# Interface replacements in an antibody Fv against a gpW family protein

The target is a gpW family head-tail joining protein from Brevundimonas.

Target sequence: MTTPAQCLVEAEAAYHALMTGRAAVTVTDQSGESITYGRARASDLAGYITNLKQQISGRPSPKTIRFRTSKGI

Starting Fv, with VH and VL each numbered sequentially: VH: QVQLQESGPGLVQPSQSLSITCTVSGFSLTRNVIHWVRQSPGKGLEWLGVIPIYGGPDYNAAFISRLSISKDNSKSQVFFKMNSLQTNDTAIYFCVRDEGRQQGLDYWGQGTLVTVSA VL: DVLMTQTPLSLPVSLGDQASISCRSSQTFDDSDDAAFFEWYLQKPGQSPKLLIYKASIRDSGVPDRFSGSGSGTDFTLKISRVEAADLGVYYCFQTLELPLTFGGGTKLEIK

A model of the two together, with the target as the first chain:
Amino acid sequence: MTTPAQCLVEAEAAYHALMTGRAAVTVTDQSGESITYGRARASDLAGYITNLKQQISGRPSPKTIRFRTSKGI
Amino acid sequence: QVQLQESGPGLVQPSQSLSITCTVSGFSLTRNVIHWVRQSPGKGLEWLGVIPIYGGPDYNAAFISRLSISKDNSKSQVFFKMNSLQTNDTAIYFCVRDEGRQQGLDYWGQGTLVTVSA
Amino acid sequence: DVLMTQTPLSLPVSLGDQASISCRSSQTFDDSDDAAFFEWYLQKPGQSPKLLIYKASIRDSGVPDRFSGSGSGTDFTLKISRVEAADLGVYYCFQTLELPLTFGGGTKLEIK
């Protein structure tokens, strides 16, 4: 099982390699599946990196019902 | 089994908008990329754009001013909208799967014919 | 945009012959990793295109071994060692190296 932090390290290294001349890079996603990004799809990998960063910085600690998330709209 | 099904209007008048829904089954949009391709007698196969697993769509620059691609992962649907159609937009429109492993466009929908005629 | 030029436009053959279809790119695929961004498709009459070859030389699942792809740089070739009736249709090359992704103009394989 791969954590968001482990995936992020791999994804950022892959993005750097792609931006510095590799034609394609392959990363393992959070489910353990391989995803390949070519130069034409570098923005897809950037989107994945952004998603992982959001999971890490926005990942909630375990919460009790005293948290205000129960408000429906 | 992997399937993609395009649903479009068939006949469109010039200057109108085109909306096509691609409904997929046998795979998840959270793990697969969808491309849009059209085929016309005058231009053959043209790649129009792509909606990736993460992030926003990318478009062929020739269409970017009038094309919008979006998806709803939970409904297994991809949405294609193109504005300001002209007669040379008459084509068969395909949605196409890409597993994102550099293994090609492996499943194509049957295509939907869109005719633009006054 | 990367221009993909296929030759010939029409290729008449007899069944059992070898067929050879060429695709030239306006932009070089400089190393073996760039060959990963080159594909061949077959569209039979009345059908959607079907993936034949990806990464320039790897056959998709279920594609007979009489199909072979090769090439590097700007020049790519698809060969069919023994043409069968099921092989008739239009062949397209496709590049995924640069946006927009582009197809070749097609090569029609047909009986003499």

All structures and changes in binding described here are computational predictions, not measurements.

## 1. VH R31→G and Y54→L

VH R31, in CDR-H1, hydrogen-bonds to target S31 and forms a salt bridge with E33, while VH Y54, in CDR-H2, lies against the target's helical G47, Y48 and N51. Compared with the starting design, the initial reference, these replacements produce much looser predicted binding. The mutant cannot be placed reliably on the target. Losing either the charge pair or the aromatic ring could be responsible.

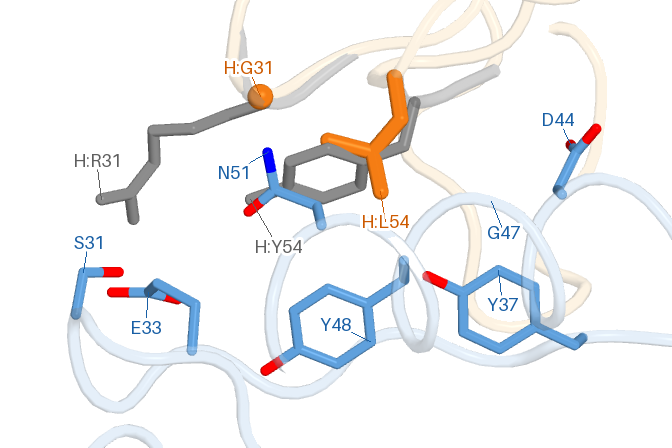
VH R31→G and Y54→L on the reference pose, with old side chains gray, new ones orange, and target residues including S31, E33 and Y48 blue. Only one of the repeated predictions is pictured each time, with dashes for its possible hydrogen bonds; only those that persist from model to model count as bonds in the text.

## 2. VH I53→V and D98→G

VH I53 grazes target I35, and VH D98, in CDR-H3, forms a salt bridge with target R41. In this mutant, the binder's modelled hold is far weaker. No dependable complex emerges. Removing the carboxylate and freeing the backbone at VH 98 seems more disruptive than shortening isoleucine, although the effects are not separated.

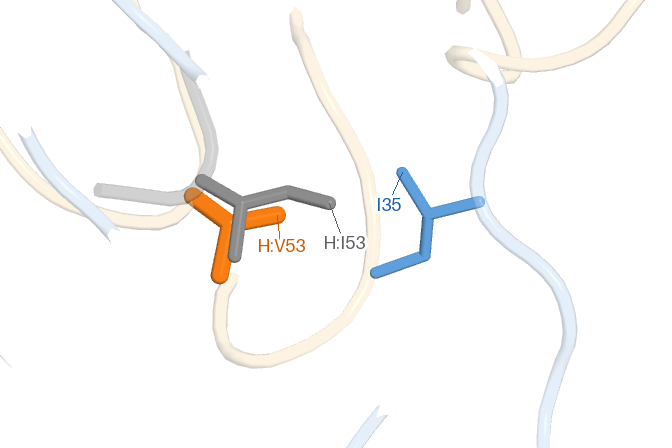
VH I53→V on the reference pose, beside target I35.

## 3. VH G55→R and Q102→L

The binder is altered at VH G55, which brushes target G47, and VH Q102, which rests on target T36. Its predicted grip is thereby loosened. The binding geometry is uncertain, so contacts offer no explanation, though arginine may be hard to fit so near the target helix.

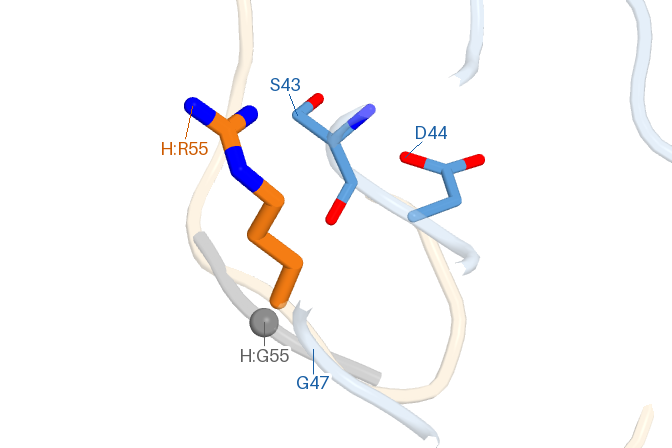
VH G55→R on the reference pose, near target S43, D44 and G47.

## 4. VH G100→P and VL L101→P

VH G100 shares a backbone hydrogen bond with target T36, and VL L101, in CDR-L3, just reaches target A40. The two prolines are predicted to render the binder much less potent at binding. The model settles on no trustworthy arrangement. Proline lacks an amide hydrogen and restricts the backbone, so the pair may reshape the CDR3 loops, but neither can be blamed individually.

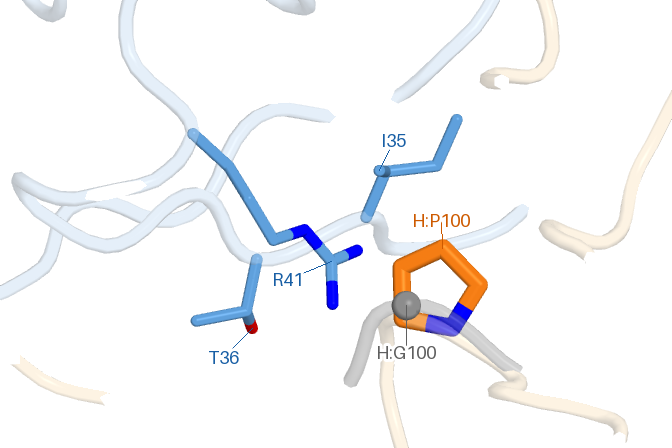
VH G100→P on the reference pose, with target I35, T36 and R41.

## 5. VH G100→L and R101→S

In CDR-H3, G100 bonds to the backbone of target T36, and R101 pairs with target E33. Set against the reference, the mutant's computed binding is about the same, and it is not retained. The binder shifts: VH L100 meets target I35, VH S101 skims S34, and VL F37 leaves A23. VH D58 also moves away from the like charge of target D44. New packing and reduced repulsion may offset the lost polar bonds.

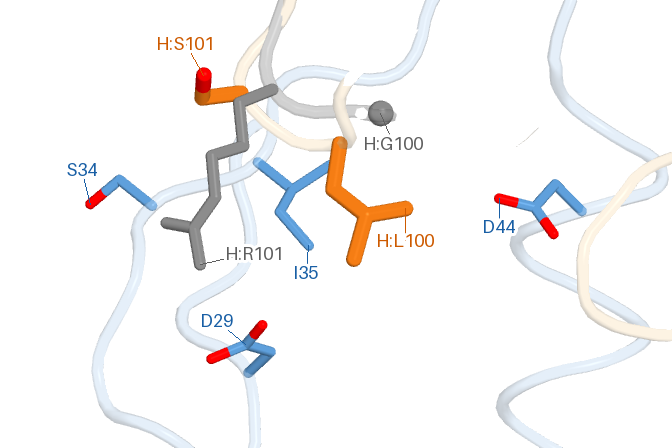
VH G100→L and R101→S near target S34 and I35, with the reference laid onto the new pose.

## 6. VH Y54→R and G55→Q

VH Y54 covers target G47, Y48 and N51, and its neighbor G55 lightly contacts target G47. The mutant's predicted grip loosens sharply, and its position on the target is unresolved. A flexible, charged arginine probably substitutes poorly for a flat ring, although the glutamine may contribute.

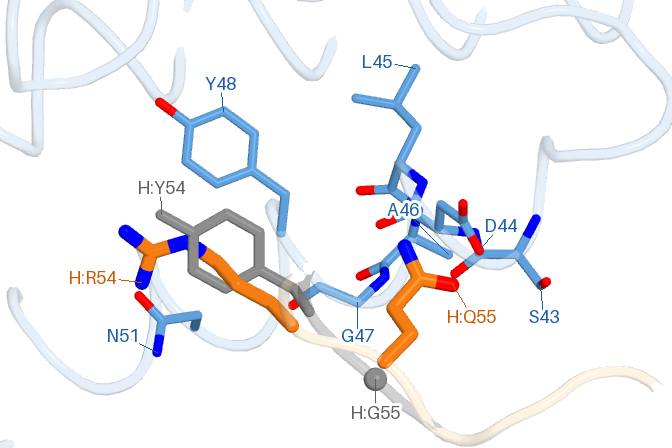
VH Y54→R and G55→Q on the reference pose, facing target G47, Y48 and N51.

## 7. VH P52→W and VL D30→E

VH P52, in CDR-H2, sits against target D44, whereas VL D30, in CDR-L1, has no consistent partner. These replacements produce far tighter predicted binding, and the mutant becomes the reference.

VH W52 spans target R41 and D44 and hydrogen-bonds to S43. The backbones of VH I53 and Y54 now bond to target D44, VH R31 gains a salt bridge with target D29, and VH D58 no longer lies close to D44. Since VL E30 remains unengaged, the broad indole ring is the likelier cause, apparently helping to seat the whole loop.

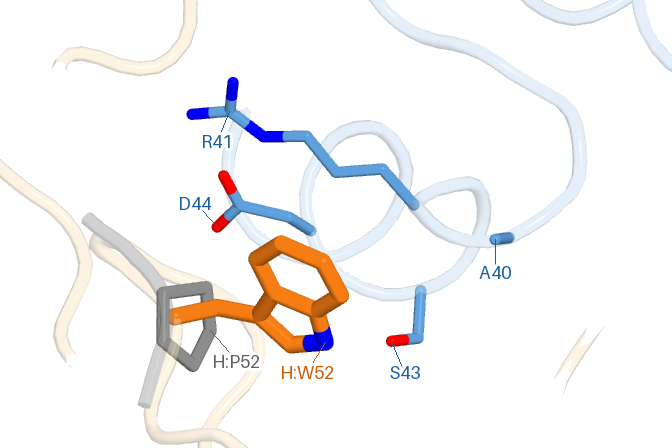
VH P52→W among target A40, R41, S43 and D44.

## 8. VH Y54→N and D58→H

VH Y54 now combines its helix packing with a backbone bond to target D44, and VH D58 hydrogen-bonds to target S43. In this mutant, the expected hold is much weaker. No reliable pose is found. Asparagine offers less surface than tyrosine, and histidine may not preserve the bond to serine, so either could contribute.

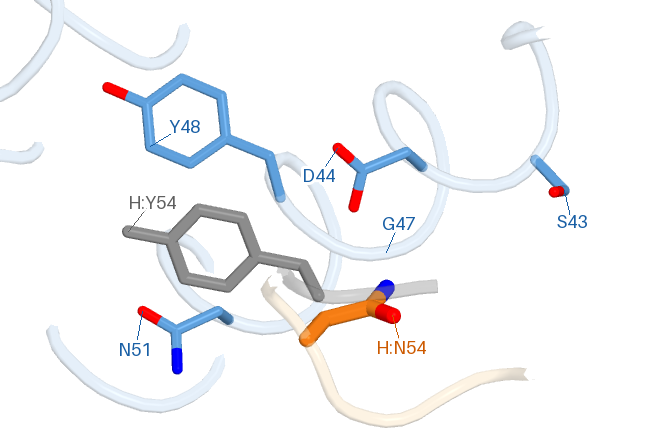
VH Y54→N on the reference pose, near target D44, G47, Y48 and N51.

## 9. VH Y54→A and R101→E

The binder is altered at VH Y54, on the target helix, and VH R101, which in this reference only brushes target S34. Its modelled grip is greatly loosened, and the complex is poorly defined. Alanine removes the ring, while glutamate may be repelled by the acidic target residues D29 and E33.

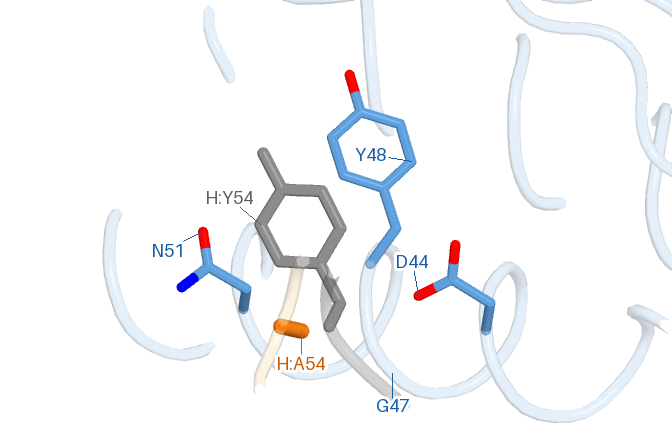
VH Y54→A on the reference pose, opposite target G47, Y48 and N51.

## 10. VH G56→N and P57→T

Neither G56 nor P57, both in CDR-H2, contacts the target consistently. Their replacement renders the binder more potent in predicted binding, and both changes enter the reference.

VH N56 hydrogen-bonds to the backbone of target S43, while VH T57 finds no steady partner. VH D98 regains its salt bridge with target R41, and VH W52 trades its bond to S43 for packing. The links from VH R31 to target D29 and from the VH Y54 backbone to D44 disappear. The new amide plausibly anchors the loop, though removing proline may also help it adjust.

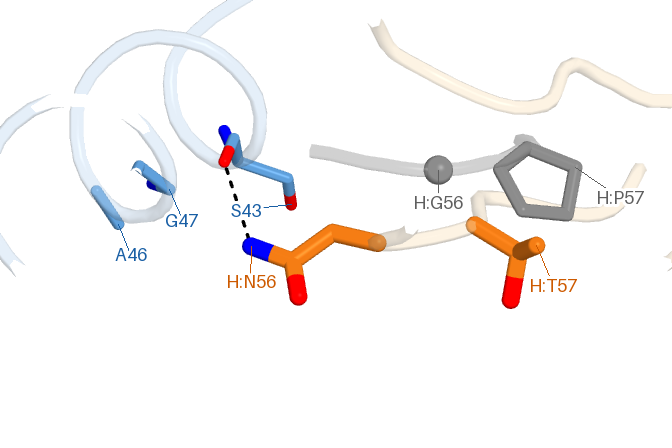
VH G56→N and P57→T beside target S43, A46 and G47.

## 11. VH W52→N and VL L99→E

VH W52 lies across target A40, R41, S43 and D44, and VL L99, in CDR-L3, also meets A40. Against the reference, the mutant's computed binding is markedly inferior. VH N52 hydrogen-bonds to target D44 but lacks the ring's packing, and VH N56 loses its bond to S43. VL E99 still meets target A40, placing a charge against a methyl group. New contacts from VL F37 to target Y37 and VL L97 to target R39 apparently cannot compensate.

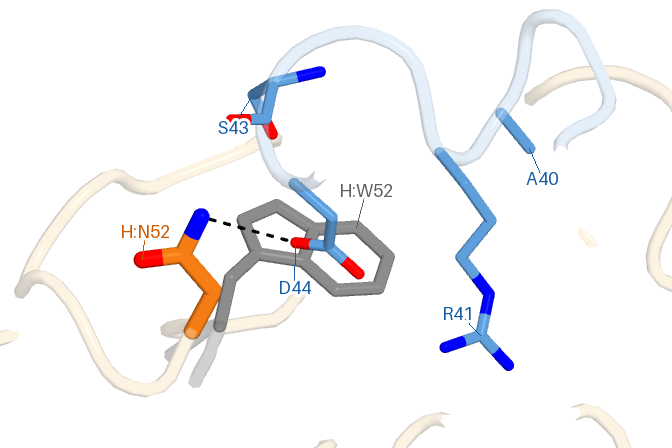
VH W52→N with target A40, R41, S43 and D44.

## 12. VH N56→M and VL F37→Y

VH N56 bonds to the backbone of target S43, and VL F37, in CDR-L1, rests on target loop residues A24 and G38. The mutant's predicted grip loosens. Methionine touches target S43 without the hydrogen bond, and tyrosine keeps only G38. Either loss could explain the decline.

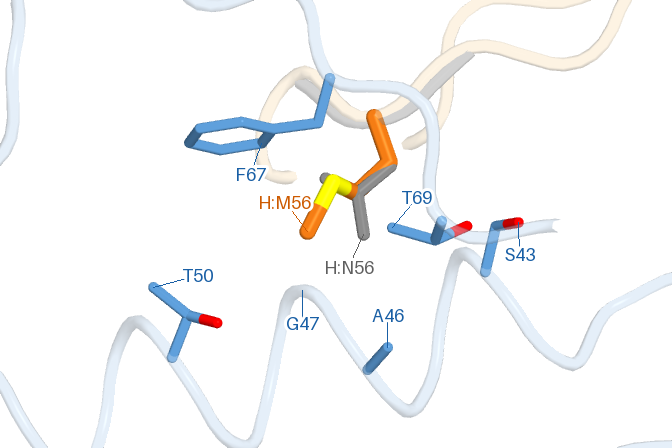
VH N56→M near target S43, A46 and G47, with the reference laid onto the new pose.

## 13. VH N56→S and VL L99→I

VH N56, bonded to target S43, is shortened, and VL L99, against target A40, becomes its isomer. Compared with the reference, this produces looser modelled binding. Both interactions survive, and VH R101 adds packing against target E33, so the contacts do not explain the result. Finer differences in reach or branching may matter.

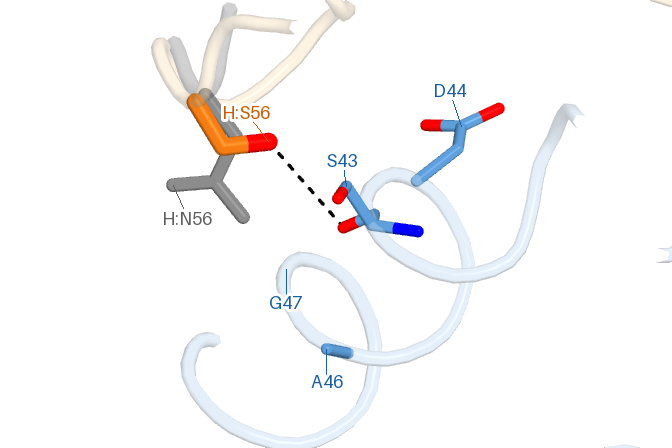
VH N56→S beside target S43, D44, A46 and G47.

## 14. VL E30→D and D34→Q

In CDR-L1, E30 grazes target A23 and D34 has no lasting contact. The mutant's predicted hold is essentially unchanged, and the reference stands. Neither new residue engages the target steadily. Because VL 30 reverts to aspartate without evident cost, the gain in mutant 7 most likely belongs to VH W52.

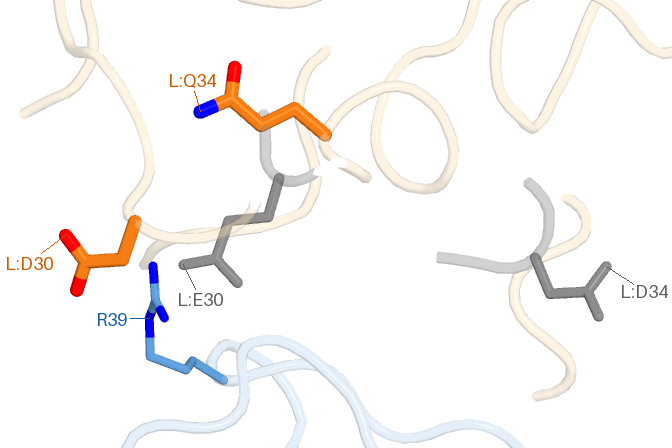
VL E30→D and D34→Q with target R39, the reference laid onto the new pose.

## 15. VH Y54→G and N56→K

The binder is altered at two helix contacts, VH Y54 on target G47, Y48 and N51, and VH N56 on target S43. Its computed grip is loosened substantially. VH G54 has no stable contact, and VH K56 lies along target S43 and A46 without the hydrogen bond. The binder shifts, bringing VL F37 onto target T36 and Y37, perhaps because CDR-H2 is less firmly anchored.

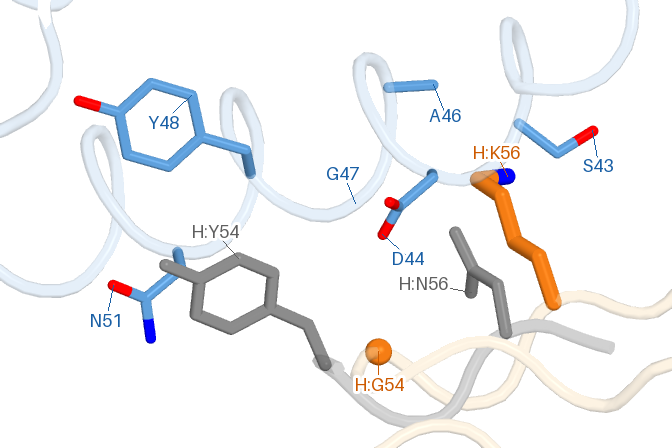
VH Y54→G and N56→K along target S43, A46, G47, Y48 and N51.

## 16. VH Y54→S and Q102→Y

VH Y54 covers the target helix, while VH Q102 now only skims target T36 and R41. The replacements are predicted to render the binder less potent at binding.

VH S54 keeps target G47 and bonds to D44 through both backbone and side chain, but gives up Y48 and N51. VH Y102 meets target T36 and bonds to the G38 backbone. Among other rearrangements, target R41 loses its salt bridge to VH D98 and bonds to the VH G100 backbone. The added bonds may explain why this decline is milder than in other mutants lacking VH Y54.

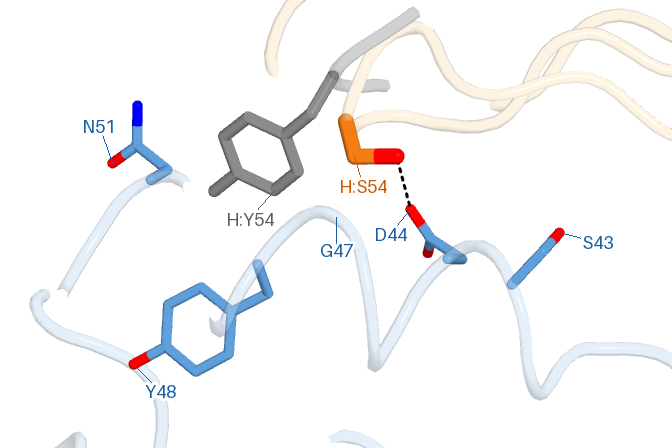
VH Y54→S with target D44, G47, Y48 and N51.

## 17. VH W52→I and VL E30→R

VH W52 spans target A40, R41, S43 and D44, and VL E30 just reaches target A23. Set against the reference, the mutant's predicted binding is far inferior. The pose moves, and VH I52 retains only target S43 and D44, while VL R30 remains peripheral. Hydrophobicity without the indole's breadth seems insufficient, although an effect of the charge reversal cannot be excluded.

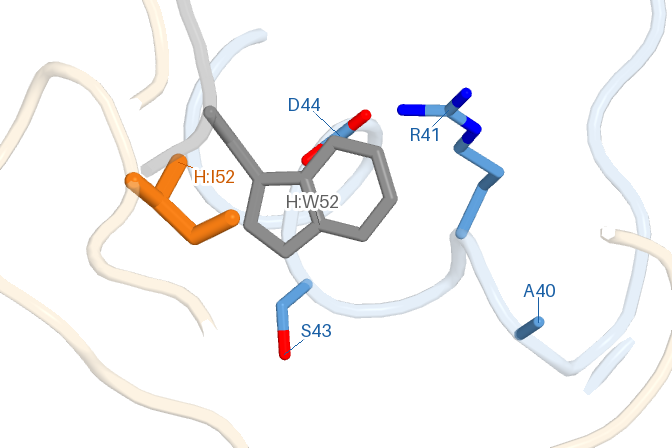
VH W52→I among target A40, R41, S43 and D44.

## 18. VH G100→P and Q103→N

In CDR-H3, G100 now only brushes target I35 and R41, and Q103 has no regular partner. The mutant's predicted grip tightens, and it becomes the reference.

VH P100 settles against target I35, VH R31 forms a salt bridge with target E33, and VH R101 packs against that glutamate. VH N103 remains unengaged. Proline may supply a nonpolar surface while steadying the loop, though it is not tested alone. It also appears in mutant 4, whose decline may therefore reflect VL L101→P, or the earlier setting in which VH G100 bonds to target T36.

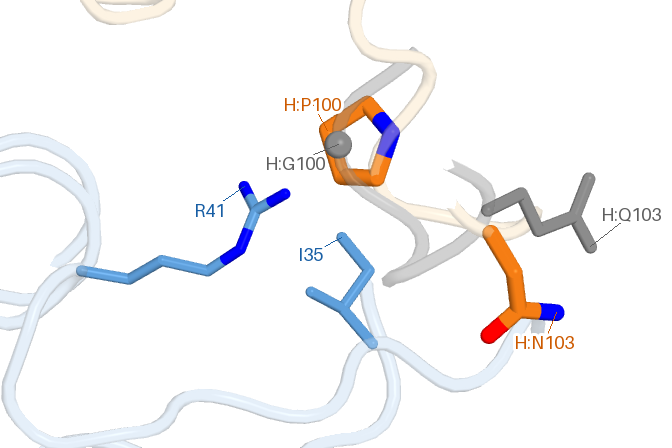
VH G100→P and Q103→N with target I35 and R41.

## The resulting design and what the predictions favor

Mutant 18 is the best design overall, with far stronger predicted binding than the start. It carries VH P52→W, G56→N, P57→T, G100→P and Q103→N, together with VL D30→E.

Final sequence: VH: QVQLQESGPGLVQPSQSLSITCTVSGFSLTRNVIHWVRQSPGKGLEWLGVIWIYGNTDYNAAFISRLSISKDNSKSQVFFKMNSLQTNDTAIYFCVRDEPRQNGLDYWGQGTLVTVSA VL: DVLMTQTPLSLPVSLGDQASISCRSSQTFEDSDDAAFFEWYLQKPGQSPKLLIYKASIRDSGVPDRFSGSGSGTDFTLKISRVEAADLGVYYCFQTLELPLTFGGGTKLEIK

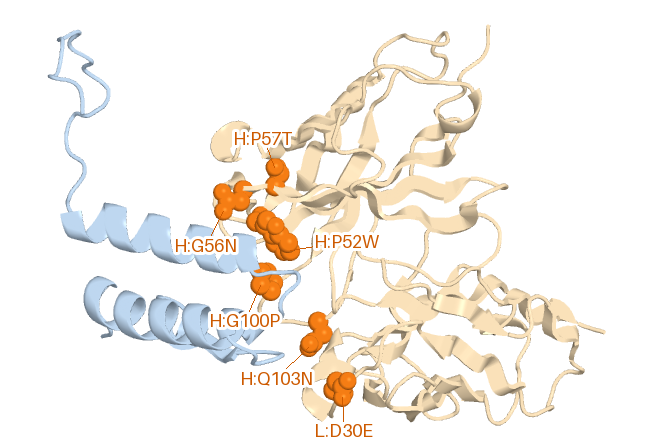
The final complex, with the target pale blue, the binder pale orange and side chains that differ from the start as orange spheres.

The predictions favor an interface centered on CDR-H2. Tryptophan at VH 52 covers target A40, R41, S43 and D44, where loop meets helix. Tyrosine at VH 54 lies over target G47, Y48 and N51, where glycine presumably leaves room for a ring. Hydrogen bonds surround this packing: VH N56 and D58 engage target S43, and the VH I53 backbone engages D44.

Beyond that loop, the favored design matches charges, with VH R31 and R101 facing the target's acidic strand residues and VH D98 facing R41. Nonpolar side chains complete the site: VH P100 on target I35, VL F37 on target A24 and G38, and VL L99 on target A40. VL 30 and 34 appear to tolerate mild changes.

Because the replacements come in pairs, individual preferences remain inferences. The predictions argue most consistently against smaller or nonaromatic residues at VH 52 and 54, even when these add hydrogen bonds. More tentatively, they disfavor replacing VH N56, removing the charges at VH 31 and 98, enlarging VH G55, or placing proline at VL 101.